Engineer: The target is a four helix bundle protein from Bacteroidota: MQDFRNIKVWNESHQFTLKVYEITSEFPKSEMFNLTSQLRRACVSIPNNIAEGCGRNSDKDFLRFLHIALGSTNETLYLLILSNDLKLITEETFKELEDKVEKIKAMLLAFIKTINNRLA
The starting antibody Fv has heavy (HC) and light (LC) chains, each numbered sequentially: VH: QVQLVQSGAEVKKPGASVKVSCKASGYTFNSYAMNWMRQAPGQGLEWMGWINLLLREITYADKFQGRVTFTLDTSISTAYMELSRLRSDDTAVYYCARHPTIPRESVNKIIWGQGTLVTVSS VL: DVVMTQSPLSLPVTLGQPASISCRSSQSLLYKTGLNYLHWYLQKPGQSPQLLIYEASNRASGVPDRFSGSGSGTDFTLKISRVEAEDVGVYYCMQYLDKPLTFGQGTKLEIK

Folding the sequences together gives this model.
Amino acid sequence: MQDFRNIKVWNESHQFTLKVYEITSEFPKSEMFNLTSQLRRACVSIPNNIAEGCGRNSDKDFLRFLHIALGSTNETLYLLILSNDLKLITEETFKELEDKVEKIKAMLLAFIKTINNRLA
Amino acid sequence: QVQLVQSGAEVKKPGASVKVSCKASGYTFNSYAMNWMRQAPGQGLEWMGWINLLLREITYADKFQGRVTFTLDTSISTAYMELSRLRSDDTAVYYCARHPTIPRESVNKIIWGQGTLVTVSS
Amino acid sequence: DVVMTQSPLSLPVTLGQPASISCRSSQSLLYKTGLNYLHWYLQKPGQSPQLLIYEASNRASGVPDRFSGSGSGTDFTLKISRVEAEDVGVYYCMQYLDKPLTFGQGTKLEIK
């Protein structure tokens, strides 16, 4: 029905996920199975749930997956805060990443609102 | 040990282009952001933009949008700034400066190149 | 753009005396993490700028302890407790919270 590749927030979250993979490749190997894996999993979950929602036949199901993506967006923000507090990224890098996550969050909220308005 | 070495001074005519190189040594090139600044004679410093190798992003200051291009050759750890359609008020010393993106060994690793004088004579 | 305003622009100082340079930003540089996004640079005659103070108050490696930075939000100060001959040059504050990154006009410190 919908092609997720045409959804702006999917593309933004996908591009963000690629950046997180680049950044976490610089994390200490000791974090491979902890922070690195958790952060990567959380950020992948955002575009993944948007894409899965697009495969559903109803706006109600679509909303369920969009809310899961929103939850994963908040989890990603927390893990970035933790990464910054643990000095795994610089403050300047954290600000750049937080700005991107907040943009994704705002786009998801706007999209959820649009889908909600279609439900009569 | 950690150095940014820029290409030599250039004299250009109005309307030409200039390409300034900035070669890095003594560090891992892809873990930093490379900033470009300029300083007209007797004037202060002006930011032209940056290329962030970690985030794979380029930002040009609005004033230079459409005239400046940042490129990289990672095989020789060299960043380039090309400024086109030169005017006499582009006469300045051009600097590259790296900013850390990952905290390795020190946050005090902001390093500037020696500067490249570009003179645009009418 | 964030406007950075330095004062004084010219600062003649007697050797061994203190010096103080003010920097004011047109908007707060205090980020929600509690960090101030301000650096101080010194450009000695004929040289490229060198970092003195990062994040408003931290001395860069190799910077003597006679240099100190203070302030938060919109008002920042660089102090030199006892000026030495090697301190001659132009001092710049720079904000890096918002793009474009912007510098103060510079403060030229001279020995009188």

Analyst: All structures and binding outcomes here are computed, not measured.

Engineer: Does binding rise after LC Y31S with LC Y96R?

Analyst: No, predicted binding falls. LC Tyr31 lies against target Lys95 and hydrogen-bonds to target Glu98, while LC Tyr96 grazes target Glu92. Serine may be too short to replace LC Tyr31, but the variant has no reliable pose, and either mutation could be responsible.

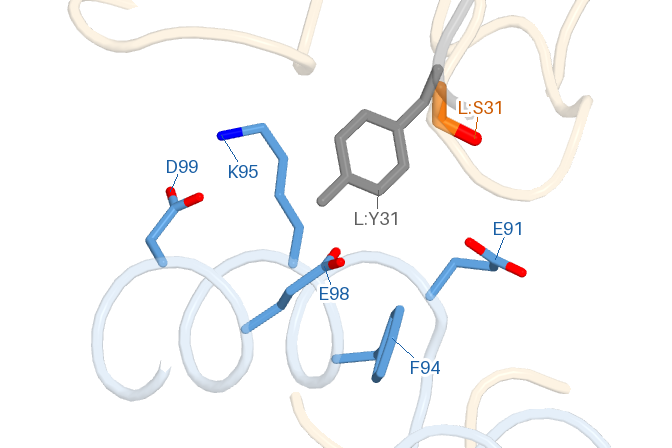
LC Y31S overlaid on the starting pose near target Lys95 and Glu98, with the old side chain gray, the new orange and target residues blue. Dashes in these pictures mark polar contacts in a single prediction; the text counts only contacts that most of the models share.

Engineer: Can you tell me whether HC H99T damages the interface?

Analyst: Yes, binding is expected to suffer. HC His99 only brushes target Glu92, and the variant cannot be placed confidently, so the contacts leave this loss unexplained.

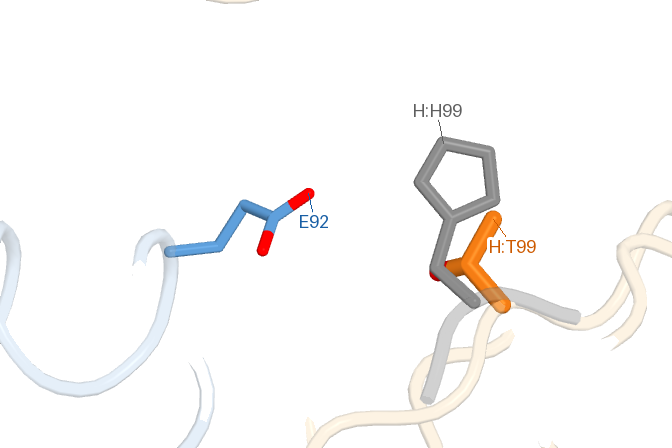
HC H99T beside target Glu92.

Engineer: Does HC P103R bring stronger binding than the template, the best design so far?

Analyst: Yes, stronger binding is predicted, and this becomes the template. In CDR-H3, proline rests on target Ile89 and Thr90. Arginine instead forms a salt bridge with target Glu26 and a backbone hydrogen bond with target Leu88. HC Arg104 gains bonds to target Glu91 and the backbone of target Lys87, though it nears that lysine's positive charge and some HC packing disappears. Removing proline may free the loop to pair with the target's backbone.

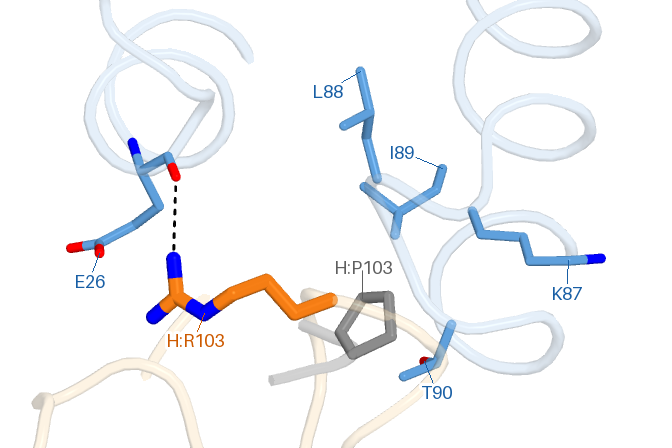
HC P103R with target Glu26 and Lys87 through Thr90.

Engineer: Does LC L35E with LC Y96D weaken the interaction?

Analyst: Yes, it greatly weakens the modelled interaction. In the template, LC Leu35 and LC Tyr96 sit against target Glu91 and Glu92, respectively. No dependable pose emerges, but two new carboxylates would plausibly repel those glutamates.

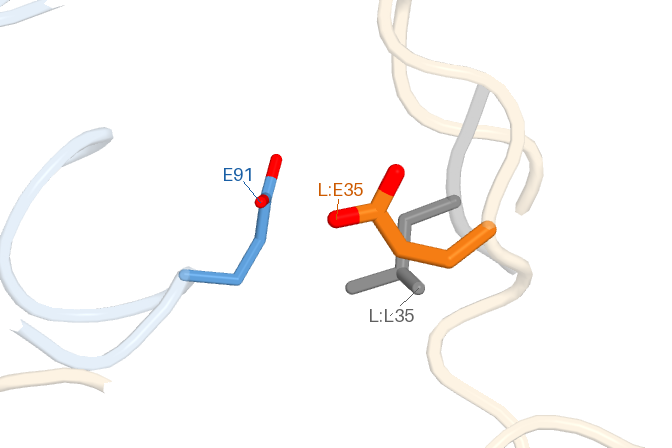
LC L35E overlaid on the template's pose beside target Glu91.

Engineer: Does binding rise after HC I102R with LC Y37F?

Analyst: No, computed binding falls. HC Arg102 keeps isoleucine's contact with target Glu26, adding a salt bridge to target Glu22 and a hydrogen bond to the target's Ile23 backbone. LC Phe37 keeps its packing but loses tyrosine's hydrogen bond to the target's Glu91 backbone. This trial cannot separate their effects.

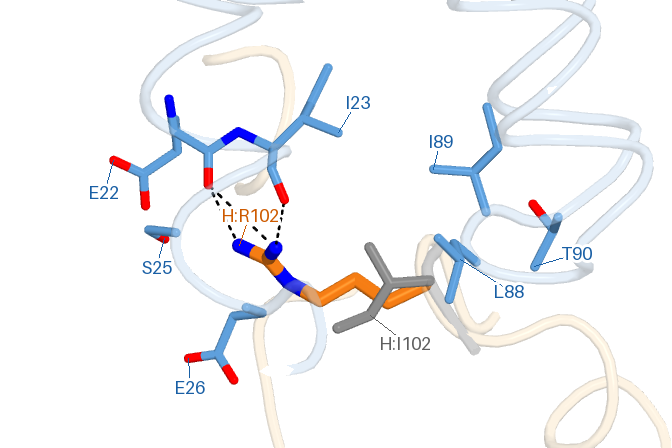
HC I102R among target Glu22, Ile23 and Glu26.

Engineer: Would HC S31E with LC K32A damage the interface?

Analyst: Yes, predicted binding suffers badly. HC Ser31 touches target Glu26, and LC Lys32 pairs with target Glu98. Without a trustworthy pose, I can only infer that adding an acid beside one glutamate and removing another's positive partner is costly.

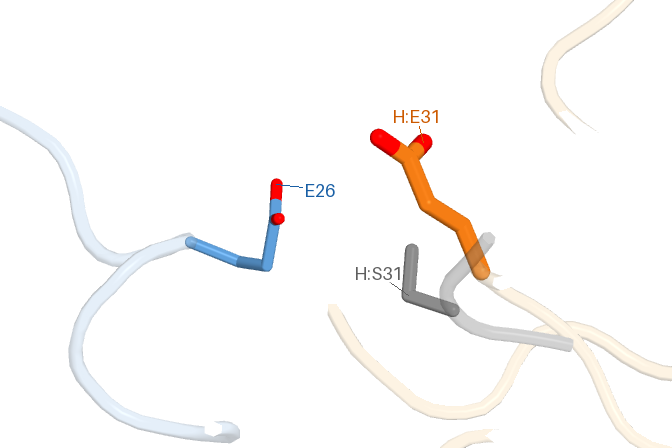
HC S31E beside target Glu26.

Engineer: Does LC L35V with LC L101Y give stronger binding than the template?

Analyst: Yes, stronger binding is expected, and both mutations carry forward. LC Val35 touches target Glu91 as leucine does. LC Leu101 has no stable contact, whereas tyrosine hydrogen-bonds to target Glu92. Contact with target Lys87 also shifts from HC Arg104 to HC Arg103, which bonds to the target's Ile89 backbone. Tyrosine's reach may help, though neither mutation is tested alone.

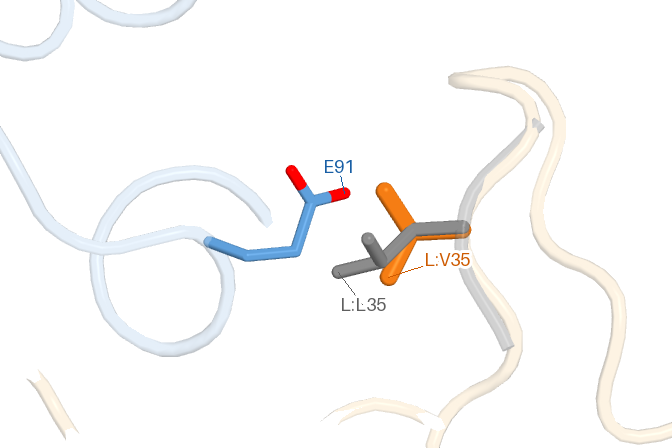
LC L35V beside target Glu91.

Engineer: Does HC L54V with HC T101F weaken the interaction?

Analyst: Yes, the predicted interaction weakens. HC Val54 preserves contact with target Ile23. HC Phe101 lies across target Glu92, Thr93 and Glu96, but loses the backbone hydrogen bonds to target Thr90, and HC Arg104 loses its salt bridge to target Glu26. The bulky ring may displace the loop, although valine could contribute.

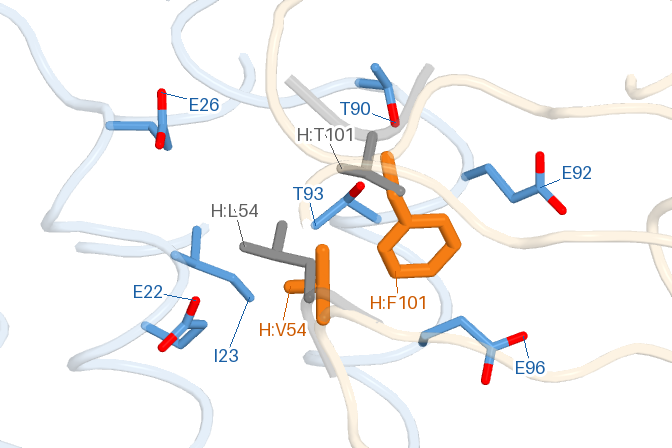
HC T101F and HC L54V with target Ile23, Thr90, Glu92, Thr93 and Glu96.

Engineer: Does binding rise after HC R103Q?

Analyst: No, predicted binding stays about flat, so the template keeps arginine. Glutamine gives up contacts with target Lys87, Ile89 and Thr90, but avoids the like charge of that lysine and pairs backbones with target Leu88. HC Arg104 trades its salt bridge to target Glu26 for contacts with target Lys87 and Thr90. These changes seem to cancel, suggesting HC position 103 needs no charge.

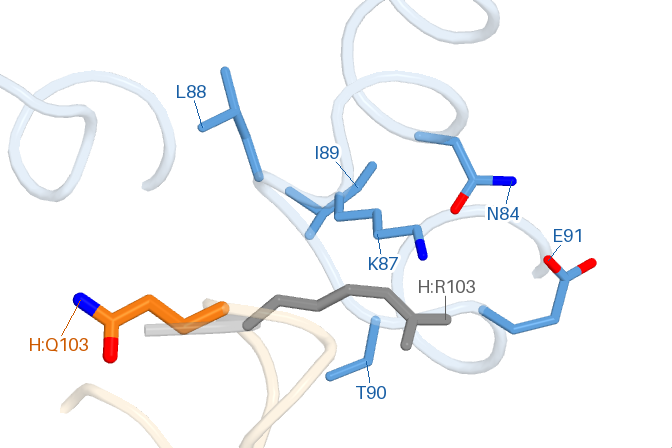
HC R103Q alongside target Lys87 through Glu91.

Engineer: Can you tell me whether HC R56G with HC K109S damages the interface?

Analyst: Yes, binding is predicted to suffer. In CDR-H2, HC Arg56 leans on target Glu22 and forms a salt bridge with it, and glycine loses both contacts. HC Leu55 gains contact with target Leu97, while neither lysine nor serine at HC position 109 consistently reaches the target. The missing bridge is the likelier cause, though an indirect effect of serine remains possible.

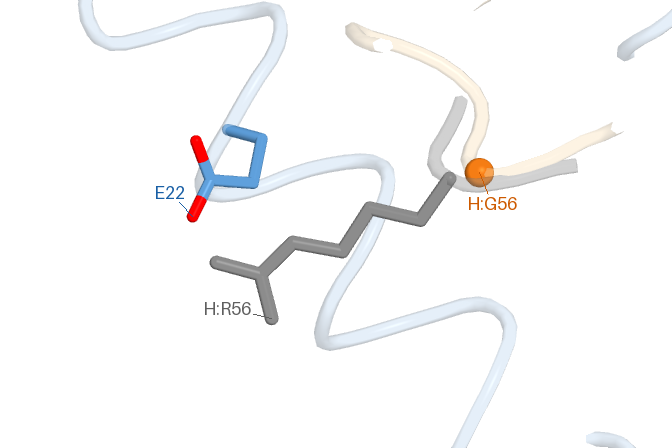
HC R56G beside target Glu22.

Engineer: Does HC R103Y with LC Y37F bring stronger binding than the template?

Analyst: Yes, stronger binding is predicted, and both enter the template. Where arginine sits close to the positive target Lys87, HC Tyr103 nestles against target Pro28 and Leu88 and hydrogen-bonds to the backbones of target Glu26 and Leu88. HC Arg104 again loses its bridge to target Glu26 and pairs backbones with target Lys87. LC Phe37 loses tyrosine's hydrogen bonds to target Glu91 but adds contact with target Glu92. Since LC Y37F also appears in a losing pair, HC Tyr103 is the likelier contributor, though that remains unproven.

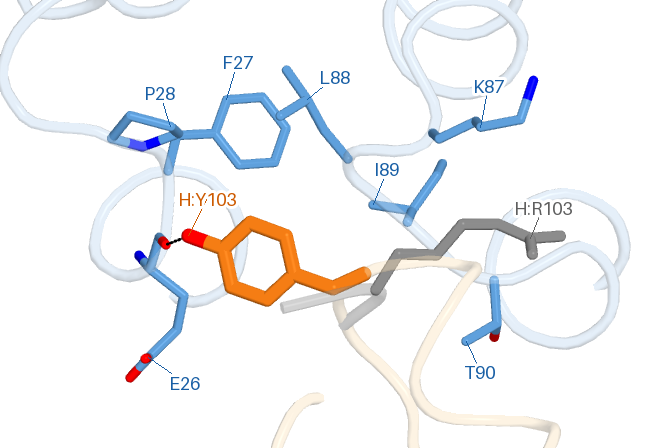
HC R103Y with target Glu26, Pro28, Lys87 and Leu88.

Engineer: Does HC E105Y with HC V107L weaken the interaction?

Analyst: Yes, the computed interaction weakens. HC Glu105 skims target Lys87, and tyrosine makes only a glancing contact with target Glu26. HC Val107 rests on target Thr90, whereas leucine finds no lasting partner. That lost packing may matter, but either mutation could also alter the loop's shape.

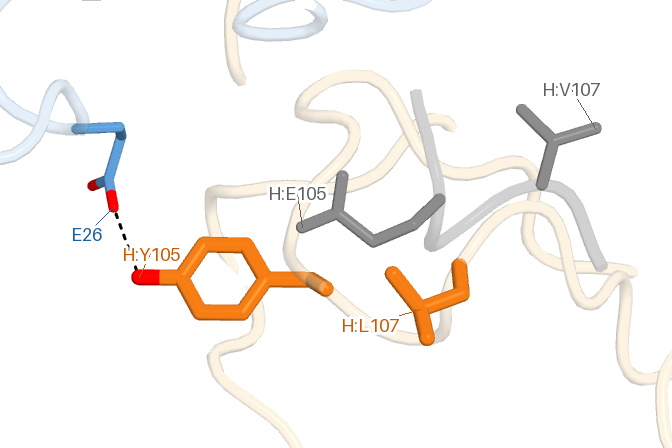
HC V107L and HC E105Y near target Glu26, with the template overlaid on the variant's pose.

Engineer: Does binding rise after HC T101R?

Analyst: No, predicted binding falls sharply. Arginine gains a salt bridge to target Glu92, and its backbone still bonds to target Thr90 and Thr93. However, the backbone-to-backbone bond with target Thr90 disappears, and CDR-H2 packing rearranges around target Lys19 and Glu22. The phenylalanine variant loses that same bond, suggesting that large side chains here keep the loop from seating closely.

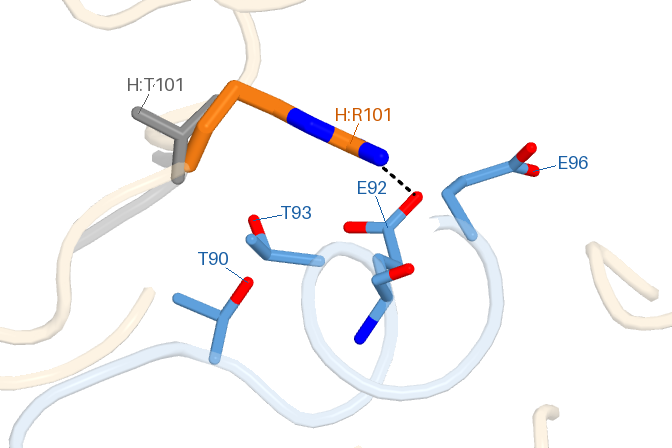
HC T101R with target Thr90, Glu92, Thr93 and Glu96.

Engineer: Would HC L55F damage the interface?

Analyst: Yes, modelled binding suffers. HC Leu55 touches target Glu96, and its backbone hydrogen-bonds to target Lys19. Phenylalanine spreads across target Lys19, Ile23, Thr93, Glu96 and Leu97 but loses that bond, and HC Arg56 loses its packing against target Glu22. The larger ring may push CDR-H2 out of position.

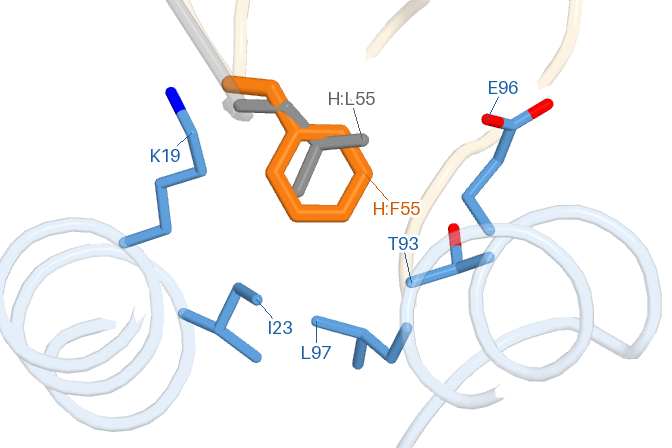
HC L55F among target Lys19, Ile23, Thr93, Glu96 and Leu97.

Engineer: Which design ranks best overall?

Analyst: The one that differs from the start by HC P103Y, LC L35V, LC Y37F and LC L101Y. Its predicted binding is far better than the start's, with moderate confidence in the modelled interface. Its sequence is: VH: QVQLVQSGAEVKKPGASVKVSCKASGYTFNSYAMNWMRQAPGQGLEWMGWINLLLREITYADKFQGRVTFTLDTSISTAYMELSRLRSDDTAVYYCARHPTIYRESVNKIIWGQGTLVTVSS VL: DVVMTQSPLSLPVTLGQPASISCRSSQSLLYKTGVNFLHWYLQKPGQSPQLLIYEASNRASGVPDRFSGSGSGTDFTLKISRVEAEDVGVYYCMQYLDKPYTFGQGTKLEIK

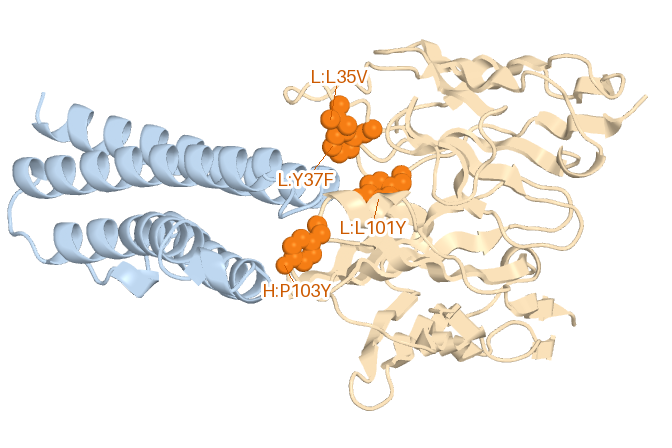
The whole final complex, with the target pale blue, the binder pale orange and side chains that differ from the start as orange spheres.

Engineer: What does this target want from a binder?

Analyst: The predictions favor a CDR-H3 that pairs backbones with the target's Lys87 to Thr90 loop. That appears to suit a small threonine at HC position 101 and something other than proline at HC position 103, where the best design has tyrosine against target Pro28 and Leu88. In CDR-H2, they favor leucine over phenylalanine at HC position 55.

On the target's acidic helices, the favored design pairs HC Arg56, HC Arg104, LC Lys99 and LC Lys32 with target Glu22, Glu91, Glu96 and Glu98, respectively, while HC Glu57 meets target Lys19 and Lys100. The aromatic LC Tyr31, Phe37, Tyr96 and Tyr101 supply packing and hydrogen bonds along the target's Glu91 to Glu98 stretch. HC His99 also seems worth keeping, for reasons the contacts do not show.

The predictions disfavor variants that add acids beside the target's glutamates or remove HC Arg56 or LC Lys32, although that evidence comes from paired mutations. They also disfavor extra bulk at HC positions 55 and 101, where new side-chain contacts come at the cost of backbone hydrogen bonds.